Designing a minibinder against a fungal cytochrome b5 domain protein

The target is a cytochrome b5 heme-binding domain-containing protein from fungi.

Target sequence: MDLVTLSTQLRKNPLNWLLSATLVYVLSTLYSTSTSTPPSLTHPDTIVFRDYTPRELAAFDGRQDGGRGRLMLAVNGQVYDASLGRNFYGPDGPYGNFAGRDASRGLAKNSFDLDMLSDVNGPIDKLEDLTGDEWESLRGWEMHFKNKYLLVGKLVENN

Starting binder sequence: SEKEQIREVKRKIRLIRKLMKKSKNPAKGVRPLFFTMEYLKKQGLKTKADRIAYKMIEKIIRSFA

Backbone model:
Amino acid sequence: MDLVTLSTQLRKNPLNWLLSATLVYVLSTLYSTSTSTPPSLTHPDTIVFRDYTPRELAAFDGRQDGGRGRLMLAVNGQVYDASLGRNFYGPDGPYGNFAGRDASRGLAKNSFDLDMLSDVNGPIDKLEDLTGDEWESLRGWEMHFKNKYLLVGKLVENN
Amino acid sequence: SEKEQIREVKRKIRLIRKLMKKSKNPAKGVRPLFFTMEYLKKQGLKTKADRIAYKMIEKIIRSFA
């Protein structure tokens, strides 16, 4: 394959090349001996269903107890214990920015940029600008969280 | 062709899902899938293949998260 043909294929089908690169990367992870931090098998103390402010929620970022602490996040006004998903929501996971945070905007937009997070000292993100497609995504994520993780409370405004 | 592009895109995405199911830490596959979703959004989801890929990738990530 000459350089002209390769250059043409890259410009013509960048989605296909991105997917091919992803395939190669995922395949390489099957042969790797590297490990991520495993999910914690240690259960924290029983947690009672209650309201959480964004400031209170921020403490539950999974970093306490040597990285085994309770990990919570909020989706569409509901607070979930996501400790079982530490591979995704812990500090080394792809959704680690959401640990102890309101993840609603990021999940709705399928983005983990810091811009998706509101100030923990400010008001709860009202999500008034979400499109219909973004609301559909958020509702799908909300259903997923309800099916996989323990609902532990509601997100309420800071005092 | 558009039909061939859609078929190839679907085939690759389904294979990514199968490999992630075999992985002990499928979270590692999530970052490049996110990059692909961000790329597709930035391009405006203009083709049918792009819209199909975006939806399929979202479902894969959600199924593991």

Every structure and outcome here is a prediction, and none rests on a binding measurement.

1. Problem: What does Q5E+K28P do to the starting design, our first parent? Solution: Predicted affinity is essentially unchanged, so the parent stays. In the binder's first helix, position 5 gives up its hydrogen bond to target N16. In the second helix, P28 rests against target Y25, whereas the lysine met target T29. Binder N25 also gains a hydrogen bond to target N87, so gains and losses may cancel.

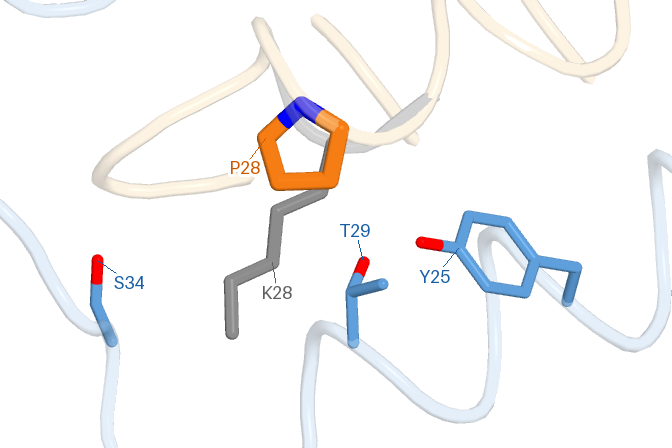
K28P beside target Y25, T29 and S34, with the old side chain in gray, the new one in orange and target residues in blue. In every panel, a dashed line is a polar contact in that particular model; only those that persist from model to model count as bonds in the text.

2. Problem: How does the parent respond to E38Q+A65Y? Solution: Predicted binding is weaker, and the candidate is dropped. Q38 removes a negative charge near target D113 and hydrogen-bonds to the backbone of target N110, which looks helpful. At the binder's C-terminus, however, Y65 loses the alanine's contact with target W141, and its backbone bonds to target H144 instead of K148. The large ring may fit poorly there, though the pair cannot be separated.

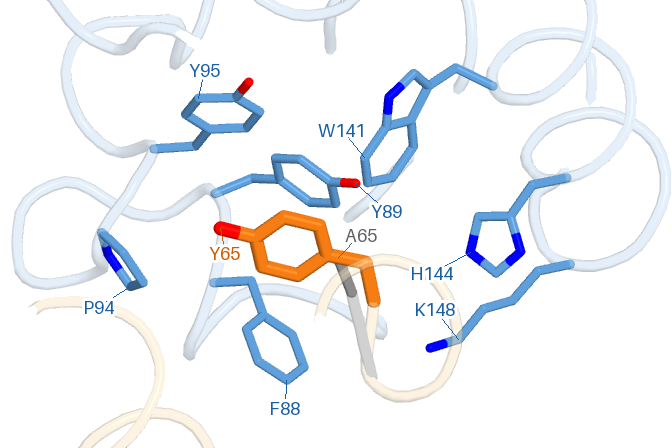
A65Y among target F88, Y89, W141, H144 and K148.

3. Problem: Does S23A+R31I make a difference? Solution: The calculation has no clear preference, and the parent is retained. In the loop after the binder's first helix, alanine only grazes target T29 and L30, as serine did. I31 loses the arginine's hydrogen bond to the backbone of target G93 and most of its contact with target P94, suggesting that neither is essential.

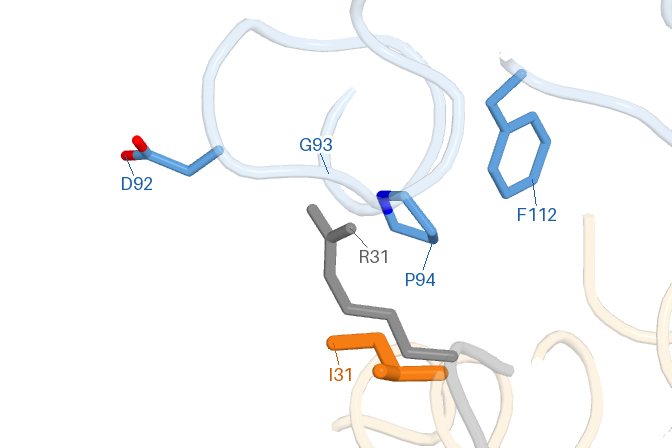
R31I near target D92, G93, P94 and F112.

4. Problem: What happens with L19A+S23M? Solution: Predicted affinity is higher, and this candidate becomes the parent. M23 lies against target V26, T29 and L30, a patch the serine hardly reached. A19 keeps the leucine's contact with target V26 but lets go of L27. A long, flexible, nonpolar side chain plausibly suits this largely hydrophobic helix face, and the smaller residue at 19 may make room for it.

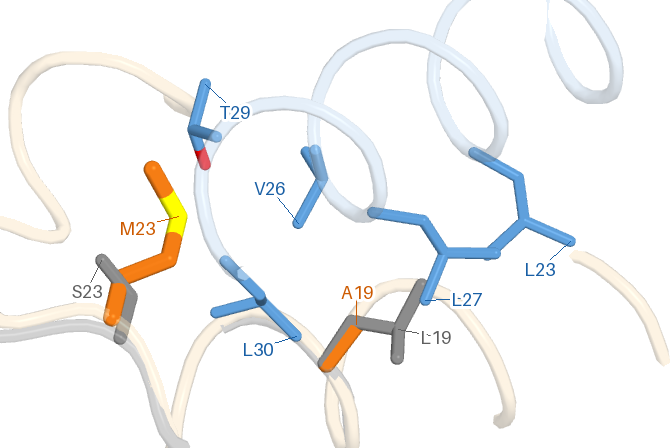
L19A+S23M along target V26, L27, T29 and L30.

5. Problem: How does Q5D+K12L fare on this parent? Solution: It is favored by the calculation, and both replacements carry forward. Binder K12 hydrogen-bonded to target S20 and the backbone of N16; leucine gives up those bonds and sits against target N16 and L19. Beside the target's leucine-rich helix, a nonpolar group may be worth more than a charged one. Position 5 goes from brushing target N13 to having no stable partner in this model, so its share is unclear.

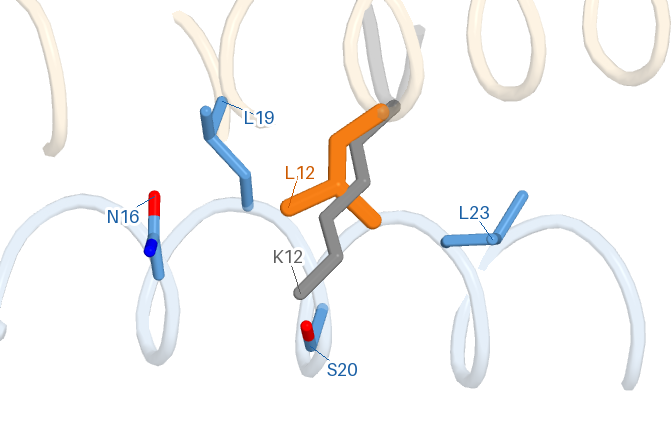
K12L facing target N16, L19, S20 and L23.

6. Problem: What is the effect of A27E+K28E? Solution: Predicted binding is much weaker, and the parent stands. Binder A27 nestled against target F88 and P94, while glutamate leaves P94 and meets N87 and F88. Position 28 stays at the fringe of the interface. Hydrogen bonds from binder N25 to target N87 and from binder K41 to the target K109 backbone disappear. Adjacent negative charges, one beside an aromatic ring, may unsettle the second helix.

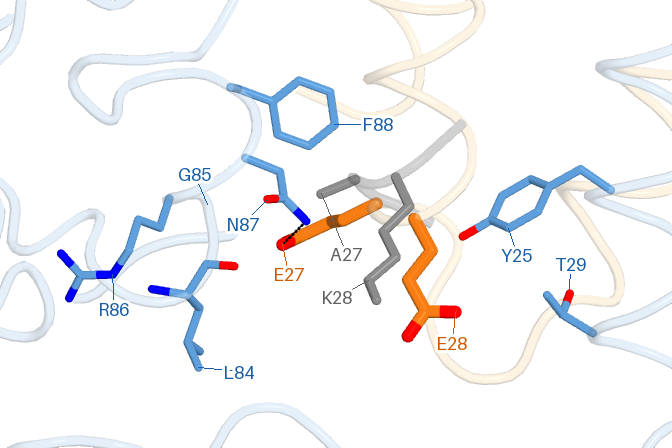
A27E+K28E with target Y25, T29, N87 and F88.

7. Problem: Where does F34L+Y39W lead? Solution: To stronger predicted binding, making this the new parent. L34 keeps the phenylalanine's contact with target Y95 and adds F112. W39 covers target P14 and L18, as tyrosine did, and extends to L15. Binder Y54 also gains a hydrogen bond to the target K109 backbone. Leucine may fit more easily between the aromatic rings, while tryptophan offers a broader nonpolar face; either could drive the gain.

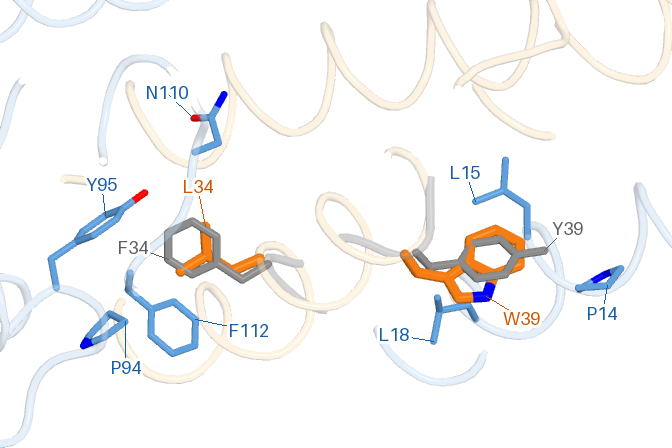
F34L+Y39W with target P14, L15, L18, Y95 and F112.

8. Problem: How does M23F+E58V compare with the parent? Solution: Predicted affinity is far lower, so neither replacement is kept. F23 still reaches target T29 and L30, but both it and binder A19 lose target V26. In the third helix, V58 touches target N110 but cannot make the glutamate's hydrogen bonds to N110 and S137. A rigid ring may follow the target helix less well than methionine, with the missing polar bonds adding to the cost.

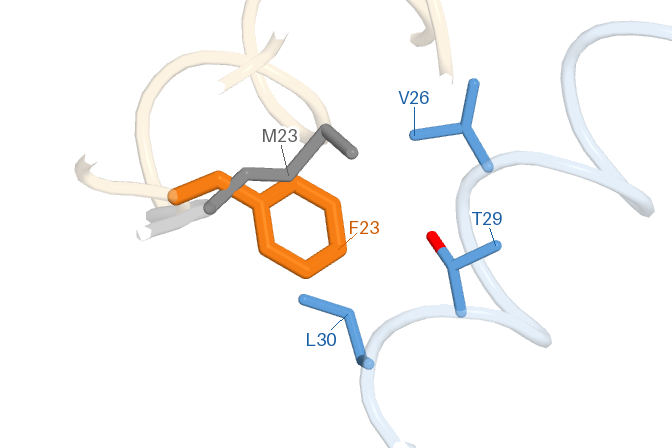
M23F against target V26, T29 and L30.

9. Problem: What comes of D5Q+M23R? Solution: The calculation disfavors it, and it is set aside. In the current parent's model, binder D5 forms a salt bridge with target K12, which neutral glutamine cannot preserve. R23 hydrogen-bonds to target T29 but, like phenylalanine, loses V26. That shared loss hints that target V26 matters, although the broken salt bridge could also be responsible.

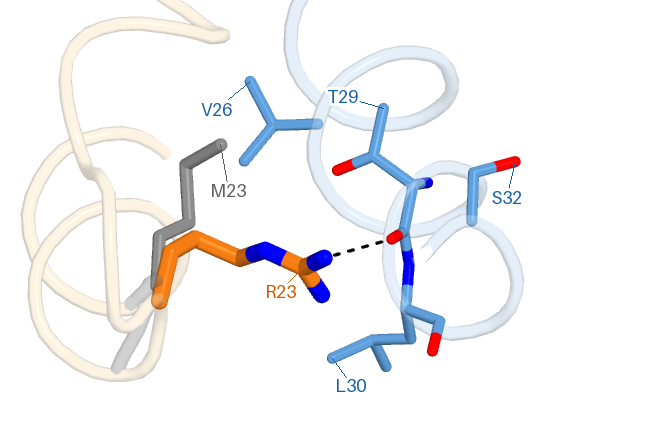
M23R beside target V26, T29, L30 and S32.

10. Problem: Does L34M+A65I shift the prediction? Solution: Yes, predicted binding is weaker, and the parent remains. M34 adds target P94 to the leucine's contacts, and I65 adds packing against target Y89 and Y95. Yet the terminal backbone loses its hydrogen bond to target K148, and binder I61 loses target W141. Tyrosine at 65 broke the same K148 bond, so extra bulk may displace the end of the chain.

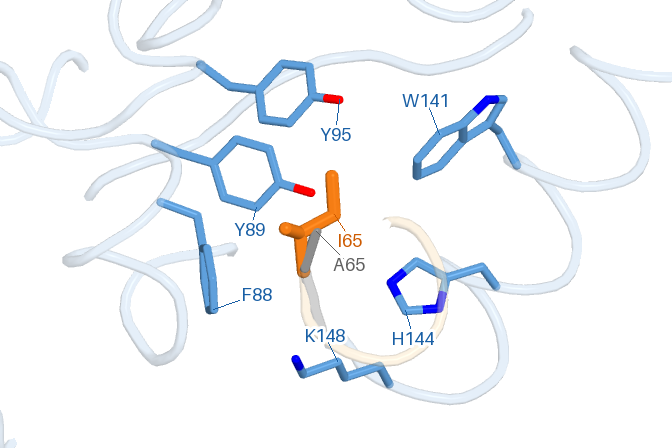
A65I surrounded by target F88, Y89, Y95, W141 and K148.

11. Problem: What does M37T+E58S change? Solution: Predicted affinity stays about level, and the candidate is not adopted. T37 scarcely reaches target N110, on which the methionine rested. S58 keeps a hydrogen bond to target N110 while losing S137. Set beside the valine candidate, this suggests that the N110 bond may be the more useful one at position 58.

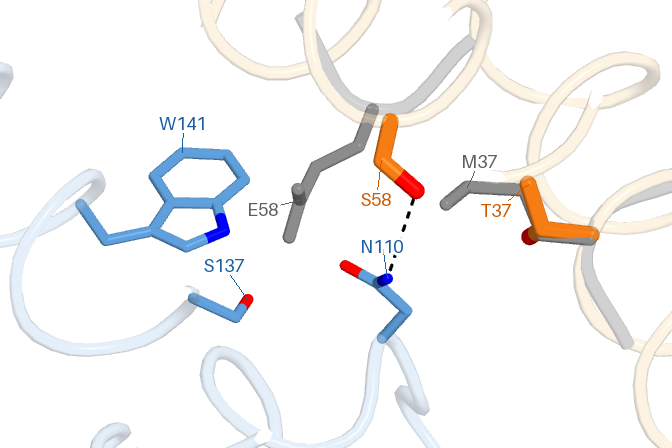
M37T+E58S near target N110, S137 and W141.

12. Problem: How does the calculation treat I13L+N25M? Solution: As roughly equal to the parent, which is kept. L13 meets target L19 just as isoleucine did, a conservative exchange on a hydrophobic surface. M25 trades the asparagine's hydrogen bond to target N87 for packing against the same residue, so that bond appears replaceable.

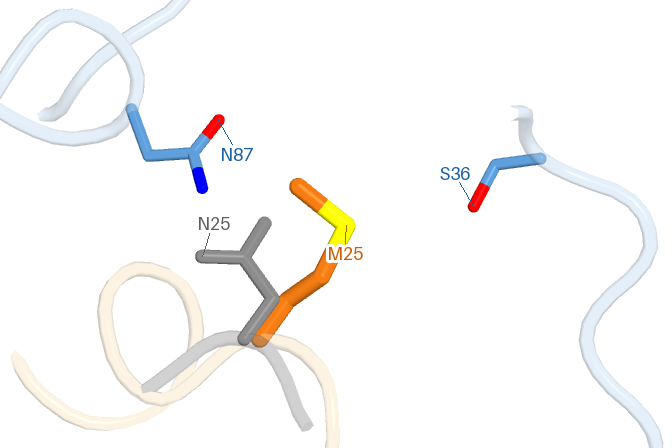
N25M with target S36 and N87.

13. Problem: What follows from L12N+R62H? Solution: Lower predicted affinity, so the parent continues. N12 hydrogen-bonds to target N16 and still touches L19. H62 gains a hydrogen bond to target W141 but loses the arginine's packing against target H144. The new bonds may not repay the reduced nonpolar contact. That reading fits the earlier gain with leucine at 12, though neither candidate isolates the position.

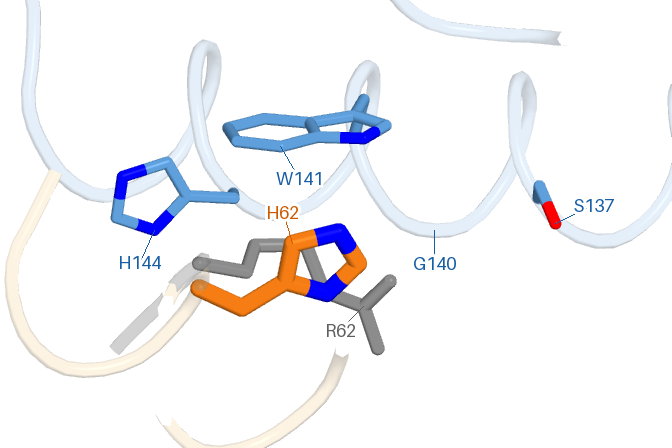
R62H alongside target S137, G140, W141 and H144.

14. Problem: How does P32M+I61S turn out? Solution: Predicted binding is about the same, and neither replacement carries forward. M32 contacts target T22 and Y25, as proline did. S61 loses target W141 and only skims Y95, while binder V30 and A65 pick up contacts with target Y95. These may compensate for the missing isoleucine.

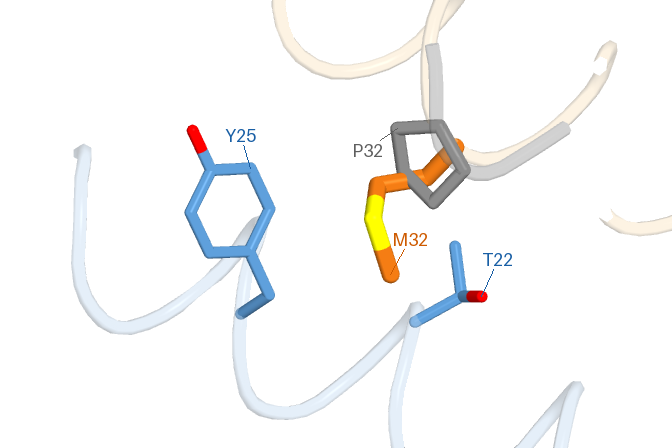
P32M facing target T22 and Y25.

15. Problem: What is the result of K24N+A27Q? Solution: The calculation finds little difference, leaving the parent in place. N24 preserves the lysine's hydrogen bond to the backbone of target S34. Q27 keeps the alanine's contacts with target F88 and P94 and adds N87. Since glutamine is close to glutamate in size, the earlier penalty for A27E+K28E more likely reflects charge, at either position, than bulk at 27.

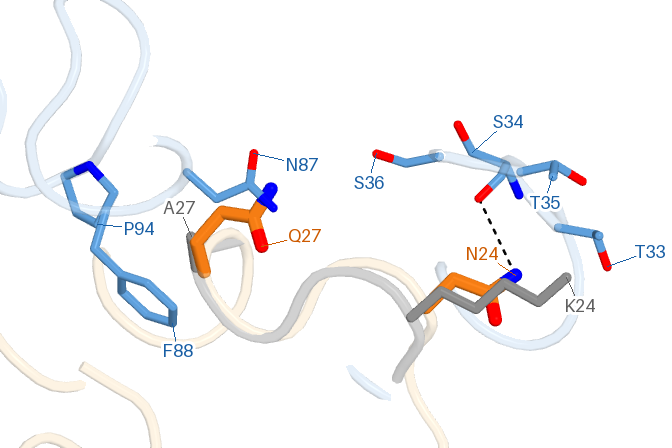
K24N+A27Q near target S34, N87, F88 and P94.

16. Problem: What does P26I+P32T bring? Solution: This candidate is disfavored by the calculation and discarded. I26 makes fuller contact with target F88 than proline did, but T32 keeps only target T22, losing Y25. Proline and methionine at 32 both reached that ring, so its loss may matter. Removing two prolines could also alter the shape of the second helix.

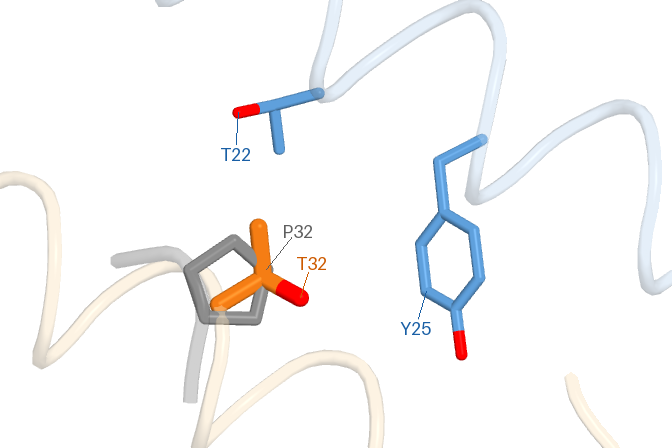
P32T next to target T22 and Y25.

The best design overall is candidate 7, which carries Q5D+K12L+L19A+S23M+F34L+Y39W. Its predicted binding is much stronger than that of the starting design, and its interface is modelled with confidence.

Final binder sequence: SEKEDIREVKRLIRLIRKAMKKMKNPAKGVRPLLFTMEWLKKQGLKTKADRIAYKMIEKIIRSFA

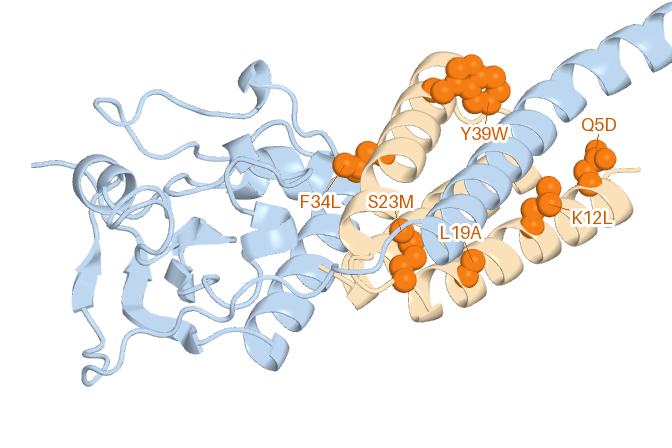
The whole final complex, with the target in pale blue, the binder in pale orange and side chains that differ from the start as orange spheres.

What does this target want from a binder? The predictions favor nonpolar coverage of the target helix running from P14 to L30. Binder V9, L12, I13 and I16 gather around target L19, a broad W39 spans target P14, L15 and L18, and a small A19 with a flexible M23 covers target V26. At binder position 32, proline or methionine reaches both target T22 and Y25. Binder D5 offers a negative charge to target K12 at the edge of this surface.

On the target's aromatic patch, the predictions favor modest nonpolar side chains: binder L34 against target Y95 and F112, and a small A65 whose backbone can bond to target K148. Binder position 27 accepts neutral alanine or glutamine. Nearby, the favored pattern has a hydrogen-bonding side chain at binder 58 for target N110, and binder R62 lying along target W141 and H144.

Candidates fare worse in the calculation when they carry acidic residues at binder 27 and 28, bulk at 65, phenylalanine or arginine at 23, asparagine at 12, threonine at 32 or valine at 58. Every replacement comes paired with another, so these preferences remain inferences. Several disfavored candidates gain hydrogen bonds or packing, which is a reason to weigh each new contact against what it displaces.